# Side-chain changes in a nanobody designed against a Tat pathway signal protein

The target was a Tat pathway signal protein from Betaproteobacteria, or possibly one domain of it.

Target sequence: MDVPDHPIDSENQPQENRQRARRRFIHGVGVAVPAIMTVRSPSALAAQCFAPSAAASIALLHSRLDREHLDCLGRTPGFWKNAAKPDNPNHGYWITAGGEGVLFSTVFASGFPGKTLKNVLGLGGNQNYEALGRHLAAAYLNFKIGWVPATVLSLQDLIDMWNGRAGSYSPTAGVTWNAAQIVAYLLTTMPL

Its site was largely helical and rich in small or nonpolar side chains, including Ala55, Ala131, Ala179, Ala180, Val183, Ala184, Tyr185, Leu187 and Thr188. Loops contributed Thr76, Gly125, Asn126, Trp177 and Asn178.

The binder was a nanobody of 126 residues, numbered sequentially rather than by an antibody scheme.

Starting sequence: QVQLQESGGGLVAAGGSLRLSCAASGNISSLIAMGWYRQAPGKERELVASILGEFKIKYADSVKGRFTISRDNAKNTVYLAMASLKPEDTAVYYCAALDVSSYTDGYYYAEAYDYWGQGTQVTVSS

Structure prediction before any mutation:
């Protein structure tokens, strides 16, 4: 097989980048490979990902790119929508992430009153920020289960994205993202 | 809705260069990705390059190192700089854009984009 895989491991980057970045261990998930040489066992589907402020700076600099990064193994709204179903083989992840019964508005103020994360993952379209809602629900679950490191994308980052959805979210000084740009960024954390 | 207008195609000798432009207009604030696809006679339409927001770029293997996609947000325009052109690059090149509401899992550079331009012909002579 060509499905490569690299052994899961970790650790061994004595380099001095960000210490926490080097010590993050993502066990047993995901894969990705091409331009990444790593001593860990990366998922073949894992992708380099960046905090919002770093991603905004990369976009301004036109992609030349030796940036500090971590591997992200986040999953998409569609994965979590299916995992929320009790008969789905991935339902255990939904339970582990603590998704059951959570109202979206408990995490994201005023968001979709009365709707659970499961409900929001099932919304279609983009009226009333439905696309952002689905992606934030997925990003929240990815954060809760540890598939996207909090040092890349924290819960406060997600809350700030919702609160600034109408055009005031600022990933770094001098830059603002609208809701579609926020969704495009969140997708970079969801290679799987 | 969204209109996409390509320009910059033409006839060029092998080894030459062209730069395609795609200007987007209309309700463009909800677009999350734009890209270039091409279709040669008798073949399926294929991805050439795509850009997600301003964050990730993907190229077809056959064009890596020769083509560069870029975006000018102030002009709402995406470009494809094509260098070292080969006769096999002869095709109609289409600009395409994906609306955030239409994204389906994992394939933001797939052929299911919402909006398409009319296409611009690129012909590379040997």
């Amino acid at each position: 097989m060509d499905v490569p895989d690299h052994p899961i491991d970790s650790e061994n980057q004595p380099q001095e980048n960000r210490q926490r970045a080097r010590r993050r261990f993502i066990h047993g998930v995901g894969v990705a490979v091409p331009a990444i040489m790593t001593v860990r066992s990366p998922s073949a589907l894992a992708a380099q990902c960046f905090a919002p402020s770093a991603a905004a700076s990369i976009a301004l600099l036109h992609s030349r790119l030796d940036r500090e990064h971590l591997d992200c193994l986040g999953r998409t709204p569609g994965f979590w929508k299916n995992a929320a179903k009790p008969d789905n083989p991935n339902h255990g992840y939904w339970i582990t992430a603590g998704g059951e019964g959570v109202l979206f508005s408990t995490v994201f103020a005023s968001g979709f009153p009365g709707k659970t994360l499961k409900n929001v993952l099932g919304l279609g379209g983009n009226q009333n920020y439905e696309a952002l809602g689905r992606h934030l629900a997925a990003a929240y679950l990815n954060f809760k289960i540890g598939w996207v490191p909090a040092t890349v994308l924290s819960l406060q980052d997600l809350i700030d994205m919702w609160n600034g959805r109408a055009g005031s979210y600022s990933p770094t000084a001098g830059v603002t993202w609208n809701a579609a740009q926020i969704v495009a960024y969140l997708l970079t954390t969801m290679p799987l | 809705q969204v209109q996409l207008q390509e320009s910059g195609g033409g006839l060029v000798a092998a080894g030459g260069s062209l730069r395609l432009s795609c200007a987007a207009s209309g309700n463009i604030s909800s677009l999350i990705a734009m890209g270039w696809y091409r279709q040669a006679p008798g073949k399926e339409r294929e991805l050439v390059a795509s850009i997600l927001g301003e964050f990730k770029i993907k190229y077809a293997d056959s064009v890596k190192g020769r083509f560069t996609i870029s975006r000018d947000n102030a002009k709402n325009t995406v470009y494809l700089a094509m260098a070292s052109l080969k006769p096999e690059d002869t095709a109609v090149y289409y600009c395409a854009a994906l609306d955030v509401s239409s994204y389906t899992d994992g394939y933001y550079y797939a052929e299911a984009y919402d909006y398409w331009g009319q296409g611009t012909q690129v012909t590379v002579s040997s």

All structures and binding outcomes were computed predictions, not measurements. Every change was made in the binder, and each mutant was compared with the incumbent, the best design up to that point.

## 1. Phe55Met and Tyr103Trp

Phe55, in CDR2, lay against target Ala55, Trp177, Ala184, Tyr185 and Thr188, while Tyr103, in CDR3, grazed target Thr76 and His135. The mutant carrying Phe55Met and Tyr103Trp was predicted to be much the weaker binder. It could not be placed reliably on the target. Replacing a well-surrounded ring with a flexible chain may have been costly, but the bulkier tryptophan could also have contributed.

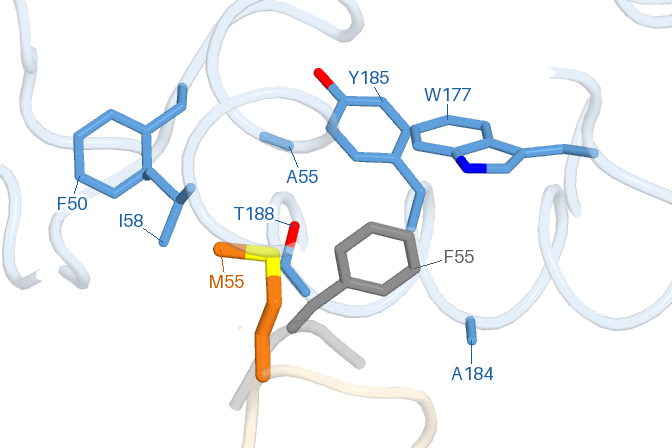
Phe55Met (old side chain gray, new orange) is shown with target residues in blue, including Trp177, Ala184 and Tyr185. Dashes in these pictures mark polar contacts in a single prediction; the text goes by what most predictions agree on, which may be fewer bonds.

## 2. Phe55Ile

Phe55Ile alone replaced the ring that met target Trp177, Tyr185 and their neighbors. In predicted binding, the advantage went to the incumbent. The binder shifted, and isoleucine kept only target Ala55, adding a backbone hydrogen bond to target Arg64. A shorter, branched side chain probably could not span the patch as a flat ring did.

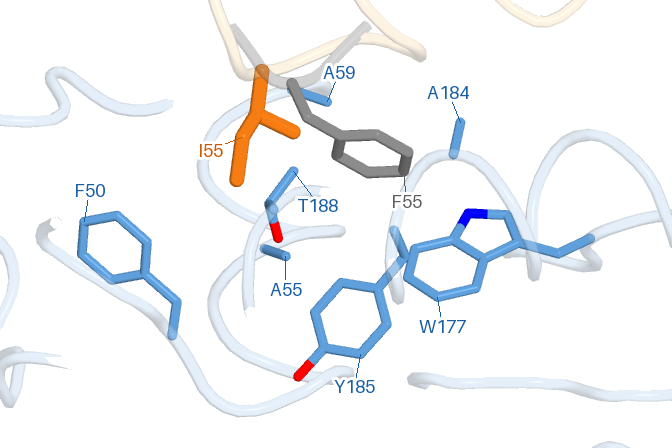
Phe55Ile is shown with target Ala55, Trp177, Ala184 and Tyr185.

## 3. Ala112Asn

Ala112, in CDR3, had no consistent contact with the target. Taken on its own, Ala112Asn appeared to favor predicted binding, and the mutant became the incumbent. The binder moved somewhat, but asparagine made no lasting contact either. An effect on loop shape was possible, although the contacts did not explain the gain.

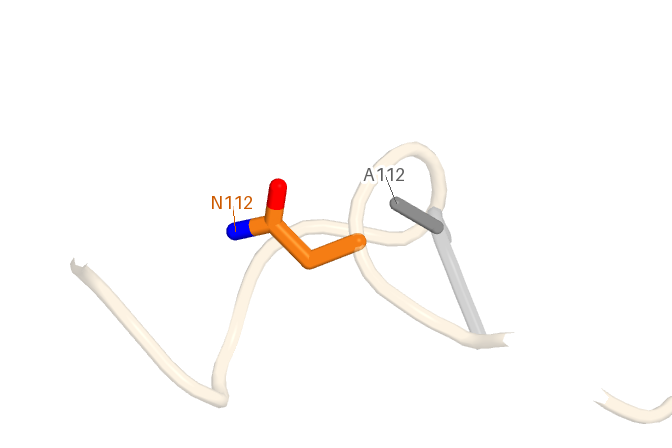
Ala112Asn is shown, with no target residue close enough to draw.

## 4. Ile32Val

Ile32, in CDR1, rested on target Ala180, Val183 and Ala184. The Ile32Val mutant, built from the new incumbent, was predicted to be the weaker binder. Valine kept Ala180 and Val183 but lost Ala184. The binder also resettled, bringing its Glu44, Arg45 and Leu52 against target Asp2, Met1 and Thr188, respectively. These additions apparently did not make up for a looser fit against the helix.

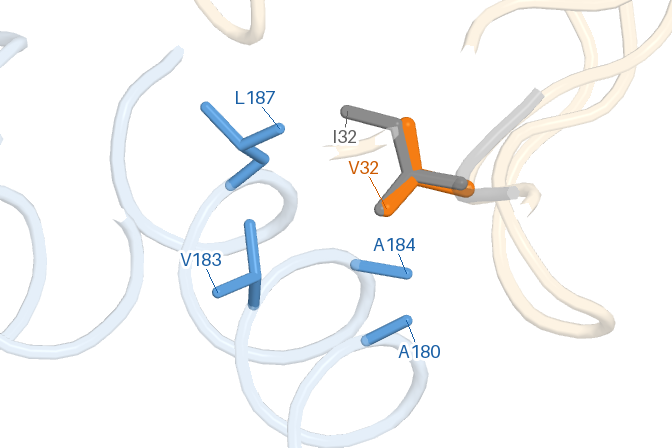
Ile32Val is shown with target Ala180, Val183, Ala184 and Leu187.

## 5. Ile32Pro

Ile32Pro altered the same contact with target Ala180, Val183 and Ala184. The predicted advantage lay heavily with the incumbent, and no dependable complex emerged. Proline has less reach than isoleucine and constrains the backbone, so it may have spoiled both the packing and the shape of CDR1.

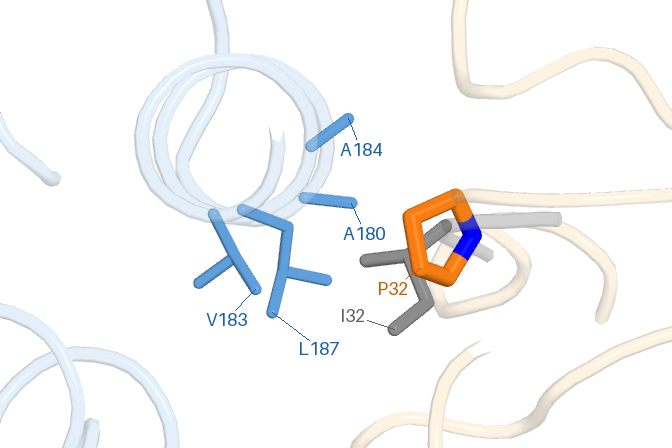
Ile32Pro is shown beside target Ala180, Val183, Ala184 and Leu187.

## 6. Val100Ile and Tyr103Asp

In CDR3, Val100 touched target Asn126, Ala131 and Val183, and Tyr103 now lay against target Leu187. Together, Val100Ile and Tyr103Asp appeared to favor predicted binding, and both were carried forward. In an adjusted pose, isoleucine kept valine's partners and added target Ala179 and Ala180, whereas aspartate had no stable partner. The extra carbon plausibly filled nonpolar space beside the alanines, but neither change was tested alone.

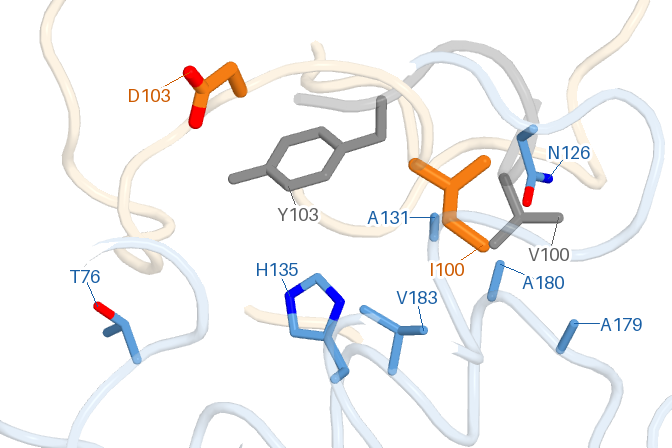
Val100Ile and Tyr103Asp are shown with target residues including Asn126, Ala131, Ala179, Ala180 and Val183.

## 7. Met34Ile and Tyr109Asp

Neither Met34, in CDR1, nor Tyr109, in CDR3, consistently touched the target. With Met34Ile and Tyr109Asp, the mutant was predicted to be neither stronger nor weaker, and the incumbent stayed. Despite some movement of the binder, both new residues remained outside the interface, which probably explained the tolerance.

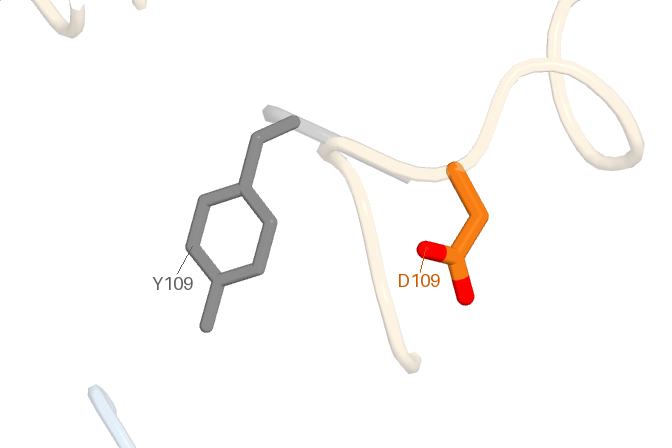
Tyr109Asp is shown with the old binder laid onto the new pose and no target residue near enough to draw.

## 8. Ser29Gln and Ser30Trp

In CDR1, Ser29 brushed target Asn178 and Ala180, and Ser30 brushed Ala180. Ser29Gln with Ser30Trp tied with the incumbent in predicted binding and was not kept. The binder shifted, with glutamine retaining the light contacts and tryptophan reaching target Tyr129. This edge of the site seemed to accommodate bulk without rewarding it.

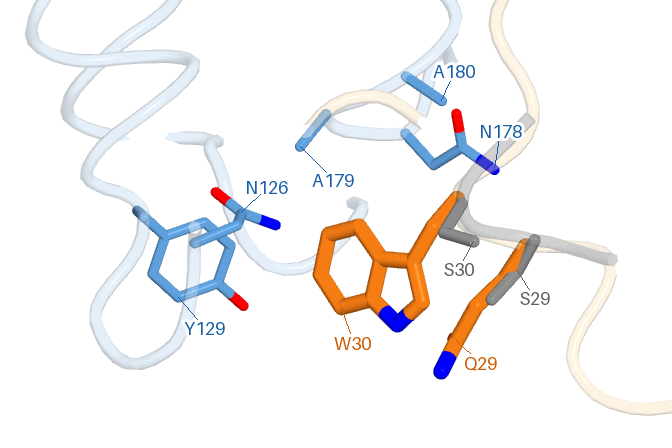
Ser29Gln and Ser30Trp are shown with target Tyr129, Asn178 and Ala180.

## 9. Leu52Gly

Leu52, in CDR2, sat against target Ala184 and Leu187. By itself, Leu52Gly appeared to disfavor predicted binding strongly. The mutant had no well-defined position on the target. Glycine removed the side chain covering this nonpolar part of the helix and may also have loosened CDR2.

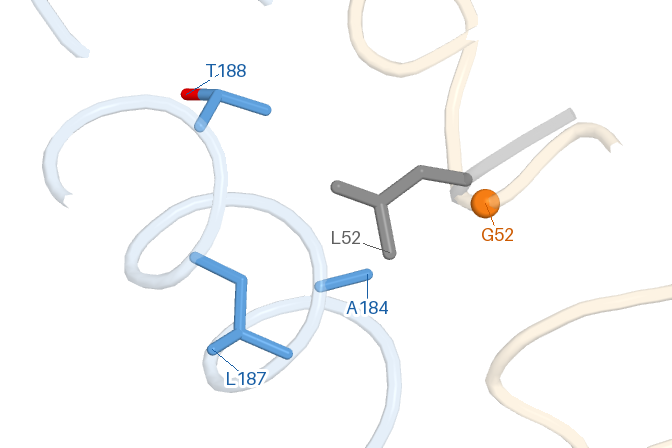
Leu52Gly is shown with target Ala184, Leu187 and Thr188.

## 10. Ser29Gln and Leu52Phe

Ser29Gln changed a residue skimming target Asn178 and Ala180, and Leu52Phe changed the partner of target Ala184 and Leu187. This mutant was predicted to bind far more weakly than the incumbent. In the altered pose, glutamine kept its faint contacts, but phenylalanine held none. Because Ser29Gln had been tolerated in mutant 8, an ill-fitting ring at position 52 was the likelier cause, though it was not isolated.

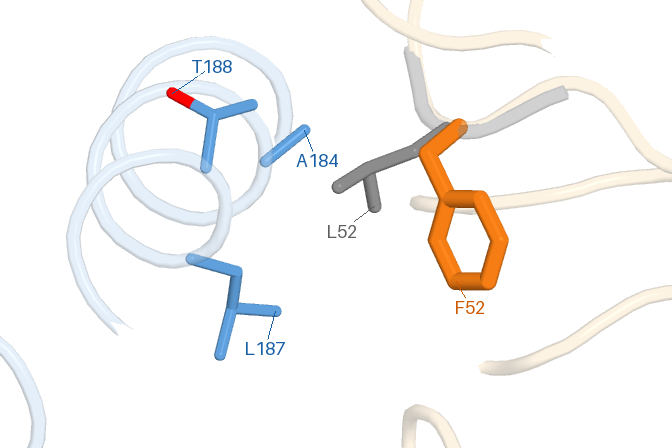
Leu52Phe is shown beside target Ala184, Leu187 and Thr188.

## 11. Leu52Ile and Lys56Gln

Leu52Ile reshaped the side chain facing target Ala184 and Leu187, while Lys56Gln replaced a CDR2 residue grazing target Ala47 and Thr188. The prediction favored the incumbent by a wide margin. The binder adopted a different pose, with isoleucine against target Ala184 and Thr188 but not Leu187. Glutamine also met Thr188 and hydrogen-bonded to the backbone of target Gln48. Either the relocated branch or the lost positive charge could have been responsible.

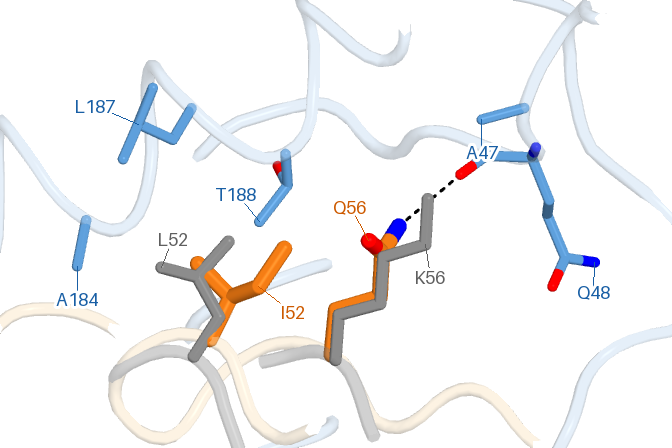
Leu52Ile and Lys56Gln are shown with target Ala47, Gln48, Ala184, Leu187 and Thr188.

## 12. Tyr109Asp

Tyr109, which lacked a regular target partner, was next changed alone. Tyr109Asp appeared neutral for predicted binding and was not retained. Aspartate likewise had no partner, although a shift gave binder Ser29 a backbone hydrogen bond to target Asn178. Neither the ring nor a charge seemed to matter here.

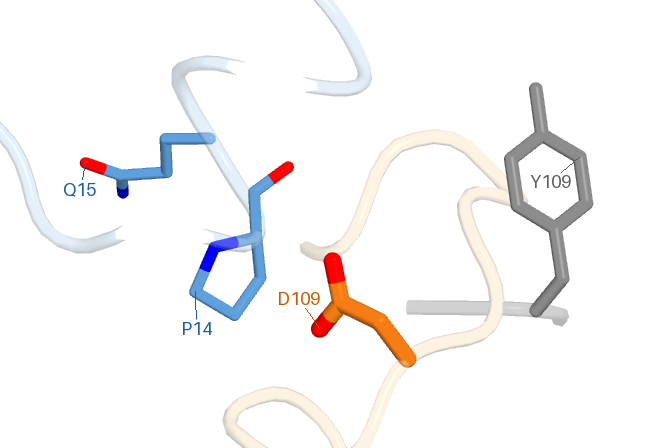
Tyr109Asp is shown with target Pro14 and Gln15, the old binder having been laid onto the new pose.

## 13. Phe55Leu

Phe55 still contacted target Ala55, Trp177, Ala184, Tyr185 and Thr188. The Phe55Leu mutant was predicted to be the weaker binder. As the binder moved, leucine touched only target Ala55 and Ile58. Like isoleucine, it lost the aromatic partners, suggesting that hydrophobicity was insufficient without the ring's size and shape.

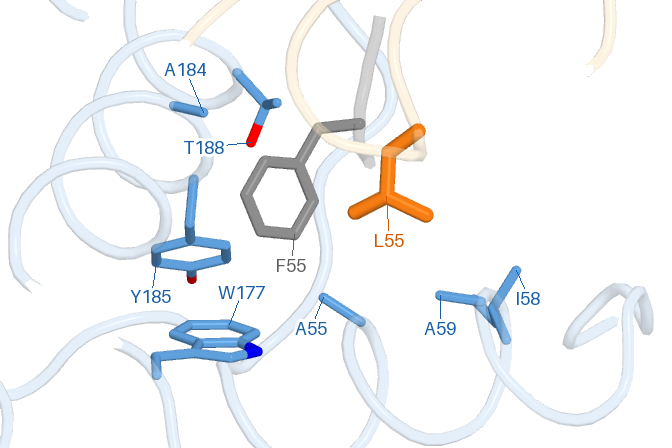
Phe55Leu is shown with target Ala55, Ile58, Trp177 and Tyr185.

## 14. Met34Ile

Met34 made no persistent target contact. Met34Ile alone drew level with the incumbent in predicted binding and was set aside. Isoleucine also stayed out of the interface, and the resettled binder again formed the backbone hydrogen bond from its Ser29 to target Asn178. With mutant 12, this indicated that mutant 7 had not concealed opposing effects.

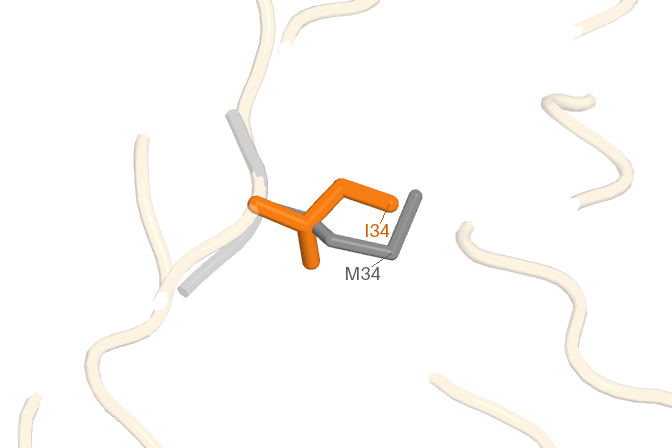
Met34Ile is shown with the old binder laid onto the new pose and no target residue within drawing range.

## 15. Tyr113Met

Tyr113, in CDR3, did not reliably touch the target. On its own, Tyr113Met appeared to leave predicted binding unchanged, and the incumbent stood. Methionine found no partner, though a shift brought binder Leu52 against target Thr188. The ring at position 113 therefore seemed dispensable for the interface.

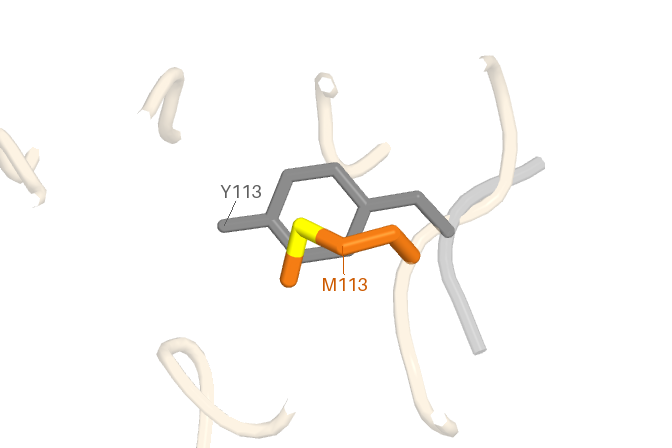
Tyr113Met is shown without target residues, none being close enough.

## 16. Ile32Phe and Tyr107Ile

Ile32 now met target Ala180 and Val183, while Tyr107, in CDR3, had no settled contact. The mutant with Ile32Phe and Tyr107Ile was predicted to be much the weaker binder. The binder shifted, and phenylalanine kept Ala180 but exchanged Val183 for target Leu187. Ile107 stayed unengaged, and binder Ser29 gained its backbone bond to target Asn178. The ring may have fitted the helix poorly, although an indirect effect of Tyr107Ile could not be excluded.

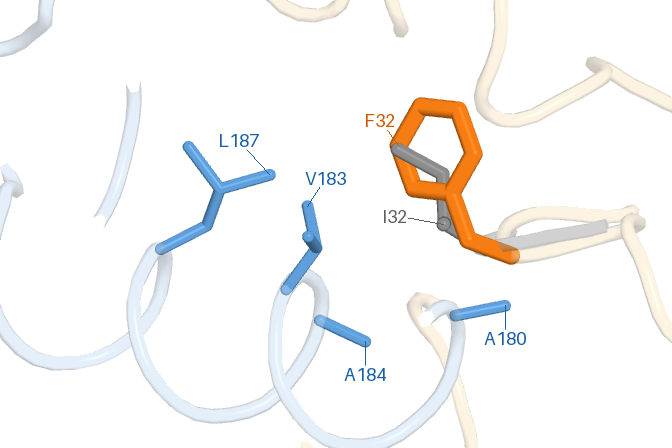
Ile32Phe is shown with target Ala180, Val183, Ala184 and Leu187.

## 17. Phe55Ala and Asp105Asn

Phe55Ala removed the ring from the patch around target Trp177 and Tyr185, and Asp105Asn neutralized a CDR3 residue hydrogen-bonded to target Thr76. In predicted binding, the incumbent held a large advantage. The mutant docked differently, with the new alanine merely brushing target His27 and the asparagine lying against target Gly78. Both original interactions were lost. The missing ring was consistent with earlier losses at position 55, but the share due to Asp105Asn was unknown.

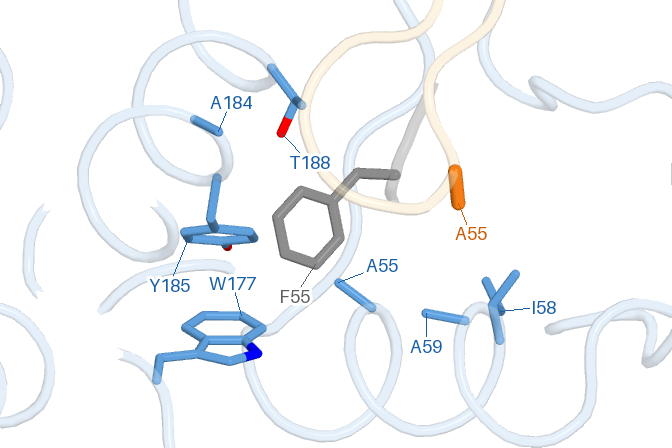
Phe55Ala is shown with target Ala55, Trp177, Ala184 and Tyr185.

## 18. Ser30Gly and Gly106Asp

Ser30 lightly touched target Ala180, and Gly106, in CDR3, had no regular partner. Together, Ser30Gly and Gly106Asp appeared neutral for predicted binding and were not adopted. Glycine kept the light contact, and Asp106 made none. After a shift, binder Ser29 formed its backbone bond to target Asn178, and binder Asp105 touched target Pro77 and hydrogen-bonded to target His135. These additions brought no evident gain, and both changed positions seemed peripheral.

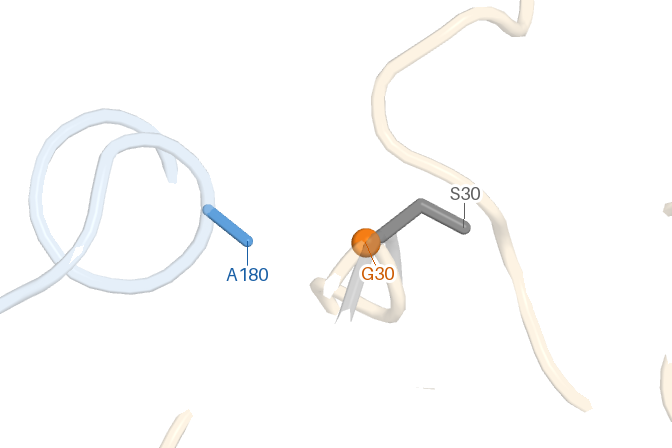
Ser30Gly is shown beside target Ala180.

## What the predictions favored

The best design was mutant 6, which carried Val100Ile, Tyr103Asp and Ala112Asn. It had a confidently modelled interface and was predicted to bind far better than the starting nanobody.

Final sequence: QVQLQESGGGLVAAGGSLRLSCAASGNISSLIAMGWYRQAPGKERELVASILGEFKIKYADSVKGRFTISRDNAKNTVYLAMASLKPEDTAVYYCAALDISSDTDGYYYAENYDYWGQGTQVTVSS

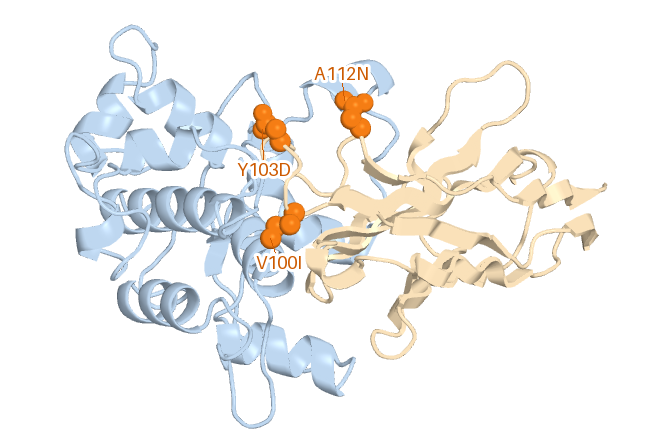
The final complex is shown with the target in pale blue, the binder in pale orange and side chains differing from the start as orange spheres.

The predictions favored closely fitted nonpolar side chains along the target helix spanning Ala179 to Thr188. These were the binder's aromatic Phe55 against target Ala55, Trp177, Ala184, Tyr185 and Thr188, its Leu52 against Ala184 and Leu187, and its Ile32 against Ala180 and Val183. Binder Ile100, favored in combination with Asp103, bridged this helix and target Asn126 and Ala131. Asn112 helped for reasons the contacts did not reveal.

Around this core, binder Glu54 and Asp105 hydrogen-bonded to target Gln181 and Thr76, respectively, and binder Ser101 touched target Gly125, although their separate contributions were untested. Binder positions 29, 30, 34, 106, 109 and 113 tolerated the changes tried, without predicted benefit.

The predictions argued against replacing the ring at binder position 55 with an aliphatic side chain, shortening Ile32 or making it proline, and removing the side chain of Leu52. Phenylalanine at 32 or 52 and isoleucine at 52 were also disfavored, though only in paired changes. Fit to the helix appeared to matter more than added bulk or extra contacts at the margins.